# A nanobody against the UPF0102 protein A2620_03325

The surface covered by this nanobody was made of strands, loops and the sides of helices, with hydrophobic side chains lying close to several arginines. It belonged to the UPF0102 protein A2620_03325, from unclassified Acidobacteriota, and the sequence used may represent one domain. All structures and binding effects described here were computed, not measured.

Target: MAPEAAGEAEARRETGVRGETYAYWYLRRQGYTIVRRNYRTPHRRGEIDLIGWDGPVLAFVEVKTRTTATGGPPERAVDAAKQQELVGMARDYLARRQLADVPTRFDVLALEAKAGAAPRVRLHKGAFGGG

Starting nanobody: QVQLAESGGGLVQAGGSLRLSCAASGRTDDIYLMGWFRQAPGKERDFVAGILLPNGATYYADSVKGRFTITRDNYKNTLYLQMDSLKPEDTAVYYCKGSVLDPSVLRDYVVWGQGTLVTVSS

Here is the predicted structure of the unmutated complex.
């Protein structure tokens, strides 16, 4: 009784605090080569949570973490203002790294944390940007 | 901590071939992407070709597709650019580029070689 309750509380806290780190390892298991975390630029608001190569495609990944019970808005939704922010930051990254003529993509990785359970992961490749 | 050194440049007649090499030294395990750029007199440094090291995916500028081939040998520390059907427009200083990931902080940065001159005479 007490050990299970303590383990569940700690797991919830770790999942809530470590959602982006969980996403990093998950994407590596999916074959991504992650090359940057928490990318910011001095002249733009926001940040790109993870940047990595999915085979020949450079993916810019938004991580969404939910720590409450199931339900709520669709996890893949990124509003138009946020999309424009991410596109601008991605263009800055490409320029600063002199990455011409590579295919790019914007992904959303949704993590749903549940008490006493492993998080549910949904990866939405190409969730916005190009289409 | 990563250093790149190009070699293999020289003078060649139009239609000829040349092979450039780029030797990487230092913390070479941290390199995840390598490539070639070139700078002609009075012009900016332009992308030529690149290779993503974990999976070998290659990228080429349109102006060199079908004529240039980027490869990496079994040493993992040496990058090559085979340049065939050379044109006078290919005359430039060719630079090797490495994109390096510092895994301890998950930040990447770029390193450049010093360049090797390729002159294509008509």
């Amino acid at each position: 009784m007490a050990p299970e309750a303590a383990g569940e509380a700690e797991a919830r806290r770790e999942t809530g605090v470590r959602g982006e780190t969980y996403a990093y390892w998950y994407l590596r298991r999916q074959g991504y080569t992650i090359v940057r975390r928490n990318y910011r630029t001095p002249h733009r608001r926001g940040e790109i949570d993870l940047i990595g190569w999915d085979g020949p495609v450079l993916a810019f990944v938004e991580v969404k973490t939910r720590t409450t019970a199931t339900g709520g808005p669709p996890e893949r939704a990124v509003d138009a203002a946020k999309q424009q922010e991410l596109v601008g930051m991605a263009r800055d990254y490409l320029a600063r790294r002199q990455l011409a003529d590579v295919p790019t993509r914007f992904d959303v990785l949704a993590l749903e944390a549940k008490a006493g359970a492993a998080p549910r992961v949904r990866l939405h490749k190409g969730a916005f940007g190009g289409g | 901590q990563v250093q790149l050194a190009e070699s293999g440049g020289g003078l060649v007649q139009a239609g000829g071939s040349l092979r450039l090499s780029c030797a990487a030294s230092g913390r070479t395990d941290d390199i995840y992407l390598m490539g070639w750029f070139r700078q002609a007199p009075g012009k900016e440094r332009d992308f030529v070709a690149g290779i993503l090291l974990p999976n070998g995916a290659t990228y080429y500028a349109d102006s060199v597709k079908g004529r240039f081939t980027i490869t990496r040998d079994n040493y993992k520390n040496t990058l090559y650019l085979q340049m065939d059907s050379l044109k006078p427009e290919d005359t430039a200083v060719y630079y090797c580029k490495g994109s390096v990931l510092d895994p301890s902080v998950l930040r990447d940065y770029v390193v450049w070689g010093q360049g090797t001159l390729v002159t294509v005479s008509s």

Residues were numbered sequentially along each chain, without an antibody numbering scheme. Each design was made from, and compared with, the best so far, called the parent.

## Y59I

With Y59I, predicted binding suffered, and the parent was kept. The binder's Tyr59, in CDR2, had rested against the target's Trp53, Val102 and Pro103 and hydrogen-bonded to the backbone of Pro56. The isoleucine design could not be placed reliably, perhaps because it lacked both the broad ring and the hydroxyl.

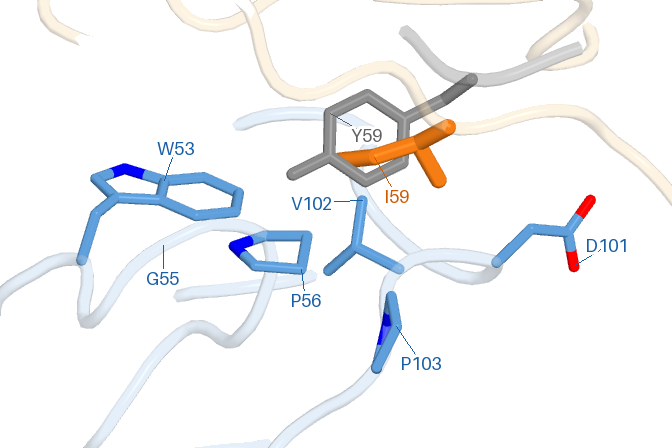
Y59I, with the old side chain gray, the new one orange, and target residues including Trp53, Pro56, Val102 and Pro103 blue. Only one of the repeated predictions is pictured each time, with dashes for its possible hydrogen bonds; the text follows the consensus of the predictions, so the two can differ.

## V110Q

Where V110Q was made, predicted affinity climbed, and this design became the parent. The binder's Val110, in CDR3, had lain against the target's Arg97, which glutamine only grazed. Elsewhere, the binder's Leu106 and Asp108 lost hydrogen bonds to the target's Arg37 and Tyr93, respectively. The contacts did not explain the gain.

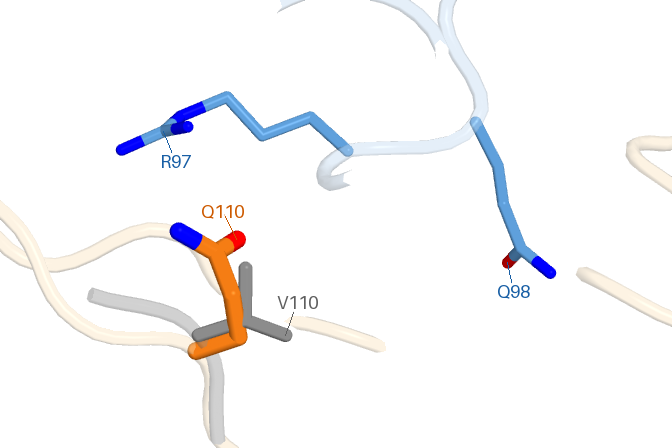
V110Q beside the target's Arg97 and Gln98.

## L33R

Against the target, the L33R form was predicted to perform far worse than the parent. The binder's Leu33, in CDR1, had lightly brushed the target's Trp53 and Leu99. With arginine, no dependable binding mode emerged; a charge was probably costly to bury among these hydrophobic neighbors.

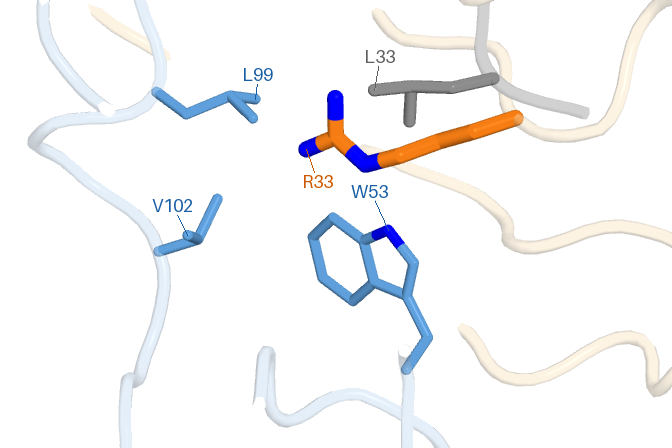
L33R with the target's Trp53, Leu99 and Val102.

## Y32R

The model indicated that Y32R greatly weakened the interface. The binder's Tyr32, also in CDR1, had leaned on the target's Val35, whereas the arginine design had no well-defined placement. A flexible, charged side chain was presumably a poor substitute for a ring over this nonpolar spot.

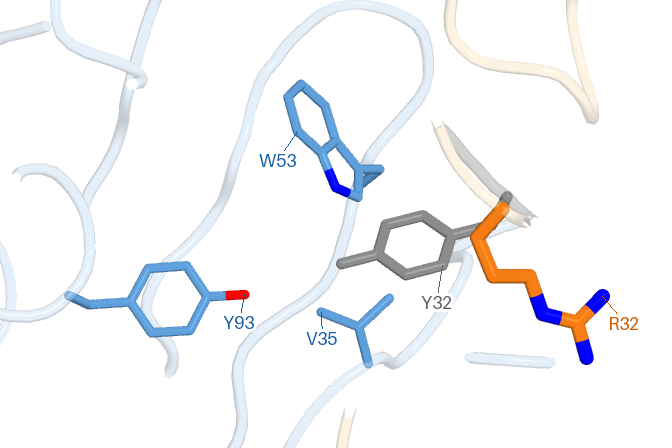
Y32R laid onto the parent's pose, near the target's Val35, Trp53 and Tyr93.

## R107T

For the R107T variant, predicted affinity stayed about level, and the parent was retained. The binder's Arg107, in CDR3, had pressed against the target's Arg36 despite their like charges; threonine merely skimmed Val35 and Arg36. The binder's Leu106 regained its backbone bond to the target's Arg37, while the binder's Tyr59 lost packing with the target's Pro56. Reduced repulsion may have been offset by reduced contact.

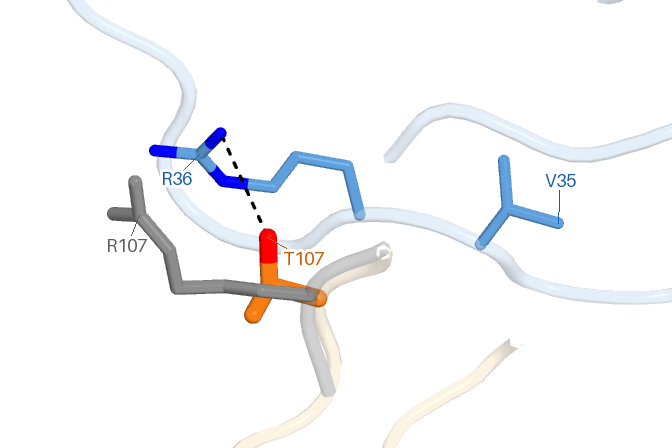
R107T beside the target's Val35 and Arg36.

## Y32L+L106T

With Y32L+L106T, predicted binding suffered severely. In the parent, the binder's Tyr32 met the target's Val35, and its CDR3 residue Leu106 met the target's Tyr24 and Arg37. The double mutant could not be positioned with confidence. Both mutations reduced the surface available for packing, but their effects could not be separated.

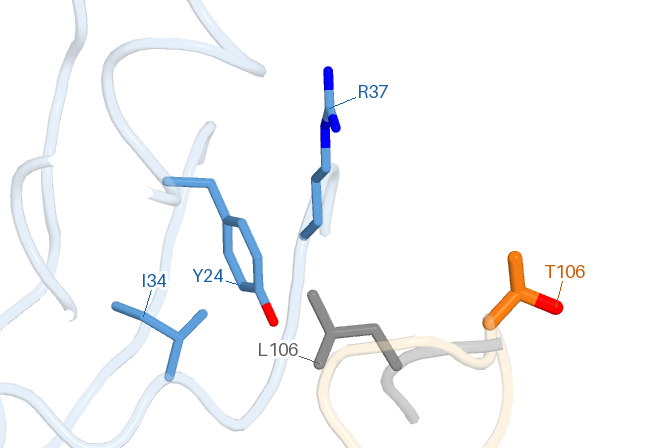
L106T from the double mutant, laid onto the parent's pose near the target's Tyr24, Ile34 and Arg37.

## L106I

Where L106I was introduced, computed affinity rose, and the mutation was carried forward. Like leucine, the binder's Ile106 lay against the target's Tyr24 and Arg37, but it also reached Arg36 and formed a backbone-to-backbone hydrogen bond with Arg37. Isoleucine's β-branch favors an extended backbone, which may have helped the loop pair with this target strand while preserving hydrophobic bulk.

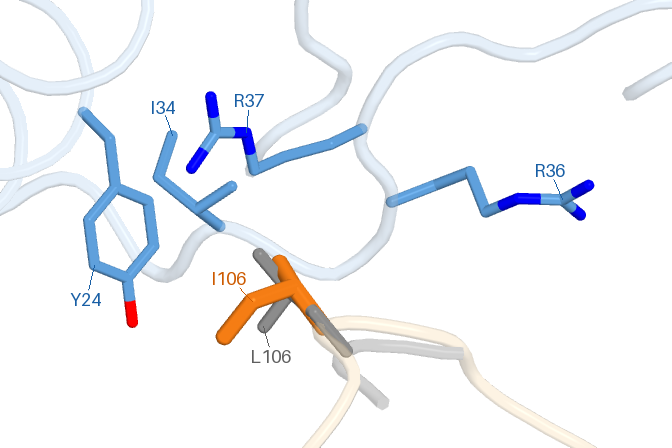
L106I among the target's Tyr24, Ile34, Arg36 and Arg37.

## L52V+D108I

The L52V+D108I form fared far worse than the parent in the prediction. The binder's Leu52, in CDR2, had touched the target's Trp53, and its Asp108, in CDR3, had formed a salt bridge with the target's Arg97. No convincing complex remained. The shorter side chain at 52, the missing charge at 108, or both could have been responsible.

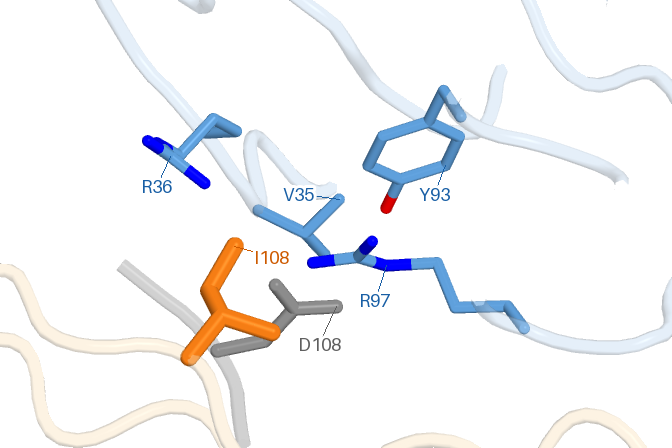
D108I from the double mutant, laid onto the parent's pose near the target's Val35, Arg36, Tyr93 and Arg97.

## Y32F+L33M

According to the model, Y32F+L33M strengthened the interface, and both mutations entered the parent. The binder's Phe32 kept tyrosine's contacts with the target's Val35 and Trp53, while its Met33 settled against the target's Trp53 and Leu99, which leucine had scarcely reached. The binder's Asp108 gained a salt bridge to the target's Arg36 and contact with Tyr93, and the binder's Pro54 met the target's Thr33.

A less polar ring and a longer, flexible side chain plausibly suited this hydrophobic patch, though neither mutation could be credited alone.

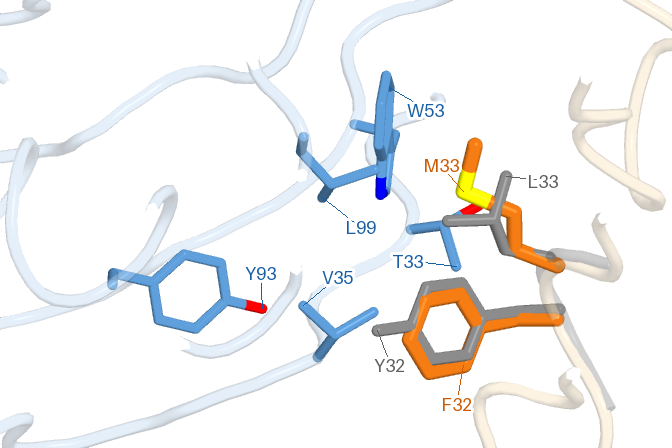
Y32F+L33M with the target's Thr33, Val35, Trp53, Tyr93 and Leu99.

## S104A

For S104A, expected affinity was essentially unchanged, and the mutation was not kept. Neither serine nor alanine at this CDR3 position of the binder made lasting contact with the target, so the hydroxyl apparently contributed little.

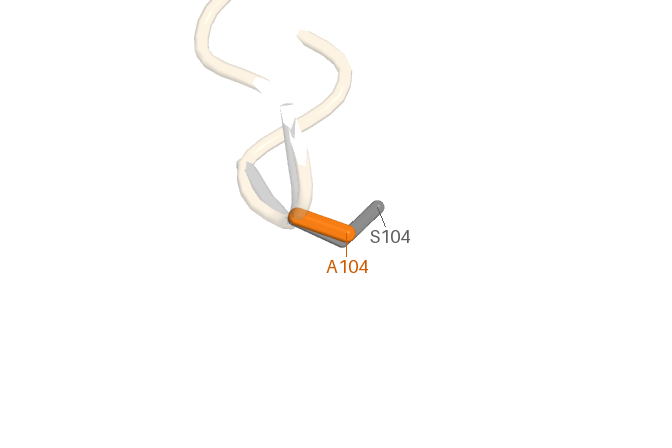
S104A, with no target residue near enough to be drawn.

## D108F

With D108F, modelled binding deteriorated sharply. The binder's Asp108 had formed salt bridges with the target's Arg36 and Arg97, hydrogen-bonded to and rested against Tyr93, and paired backbones with Val35. Phenylalanine left the complex without a reliable arrangement, probably because a neutral ring could not replace a carboxylate between arginines.

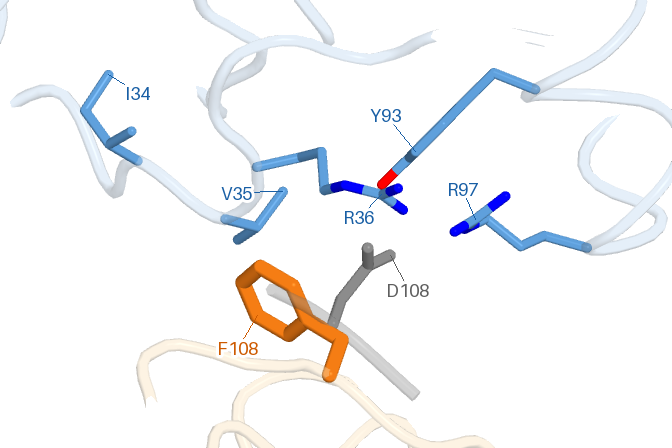
D108F laid onto the parent's pose, among the target's Val35, Arg36, Tyr93 and Arg97.

## K97R

Where K97R was made, predicted affinity was roughly preserved, and the parent stayed. At the base of the binder's CDR3, arginine hydrogen-bonded to the backbone of the target's Arg97, just as lysine had. The binder's framework Arg45 added a backbone hydrogen bond to the target's Gln98, without evident benefit. Either long, positively charged donor seemed adequate.

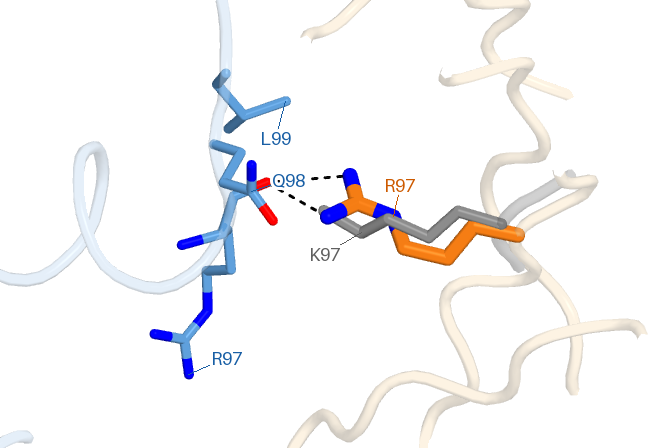
The binder's K97R beside the target's Arg97, Gln98 and Leu99.

## D108L

Against the target, the D108L form was predicted to do much worse than the parent. The model found no trustworthy placement once the binder's Asp108, partner to the target's Arg36, Arg97 and Tyr93, was replaced. Leucine resembles aspartate in branching but is nonpolar, suggesting that charge and hydrogen bonding mattered here beyond shape.

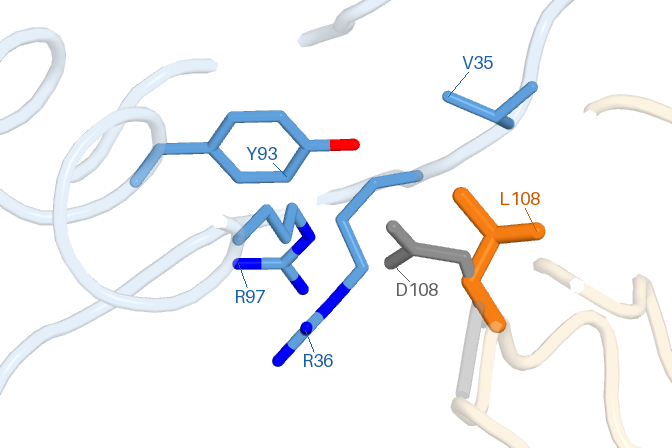
D108L laid onto the parent's pose, near the target's Val35, Arg36, Tyr93 and Arg97.

## A57V+R107W

The model suggested that A57V+R107W left the interface about as strong, and neither mutation was adopted. The binder's Val57, in CDR2, touched the target's Pro56 as alanine had, and its Trp107 lay on the target's Arg36 without the like charge. The binder's Asp108 gained packing with the target's Val35, while its Pro54 lost the target's Thr33. Both positions seemed tolerant, although opposing effects could have cancelled.

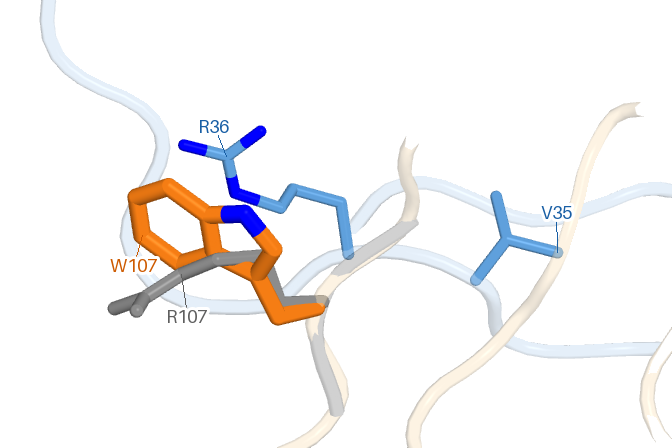
R107W from the double mutant, beside the target's Val35 and Arg36.

## F32Y+I106L

For the F32Y+I106L variant, predicted affinity fell steeply. The binder's Tyr32 still met the target's Val35 and Trp53, but its Leu106 lost contact with the target's Arg36 and the backbone bond to Arg37. The binder's Asp108 also lost its backbone bond to the target's Val35, its salt bridge to Arg36 and its packing on Tyr93.

CDR3 thus appeared to loosen along the strand. The two reversions could not be weighed separately, but the binder's Met33 was not enough to sustain the earlier gains.

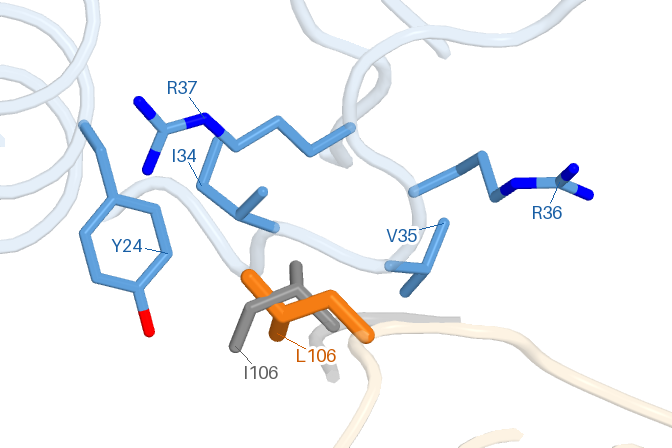
I106L from the double mutant, with the target's Tyr24, Val35, Arg36 and Arg37.

## K97Y

With K97Y, predicted binding declined, and the parent was kept. The binder's Lys97 had hydrogen-bonded to the backbone of the target's Arg97; tyrosine lost that bond and only brushed Leu99. New packing between the binder's Asp108 and the target's Val35 did not compensate. The rigid, neutral ring probably could not present a donor as lysine and arginine did.

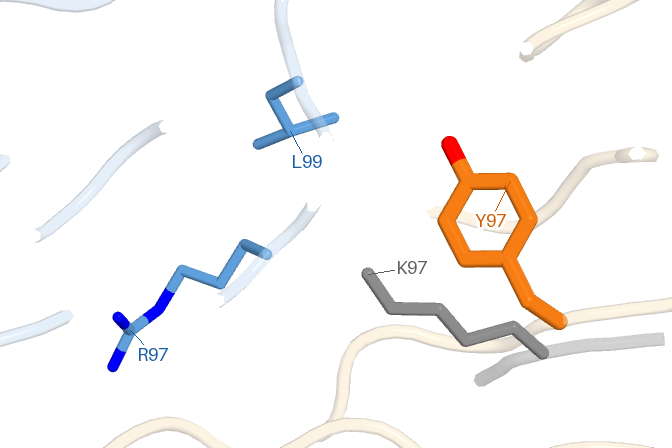
The binder's K97Y near the target's Arg97 and Leu99.

## The final design

The best design carried Y32F+L33M+L106I+V110Q. It was predicted to bind far better than the starting nanobody, with a confidently modelled interface.

Final nanobody: QVQLAESGGGLVQAGGSLRLSCAASGRTDDIFMMGWFRQAPGKERDFVAGILLPNGATYYADSVKGRFTITRDNYKNTLYLQMDSLKPEDTAVYYCKGSVLDPSVIRDYQVWGQGTLVTVSS

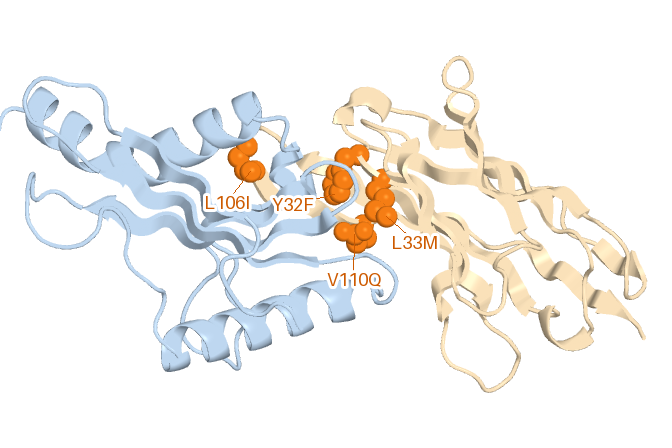
The final complex, with the target pale blue, the binder pale orange and the mutated side chains as orange spheres.

## What the target wanted

The predictions favored hydrophobic cover for the target's Val35, Trp53 and Leu99, supplied best by the binder's Phe32 and Met33 together. They also favored the binder's Tyr59 over the neighboring target loops. In CDR3, they favored Ile106 along the target strand, the carboxylate of Asp108 between the target's Arg36 and Arg97, and lysine or arginine at binder position 97 to reach the target backbone. Glutamine was preferred to valine at 110 for unclear reasons, while binder positions 104 and 107 tolerated the changes tried.

The predictions argued most strongly against arginine at binder position 32 or 33 and nonpolar replacements for Asp108. Isoleucine at 59 and tyrosine at 97 carried smaller but clear predicted costs.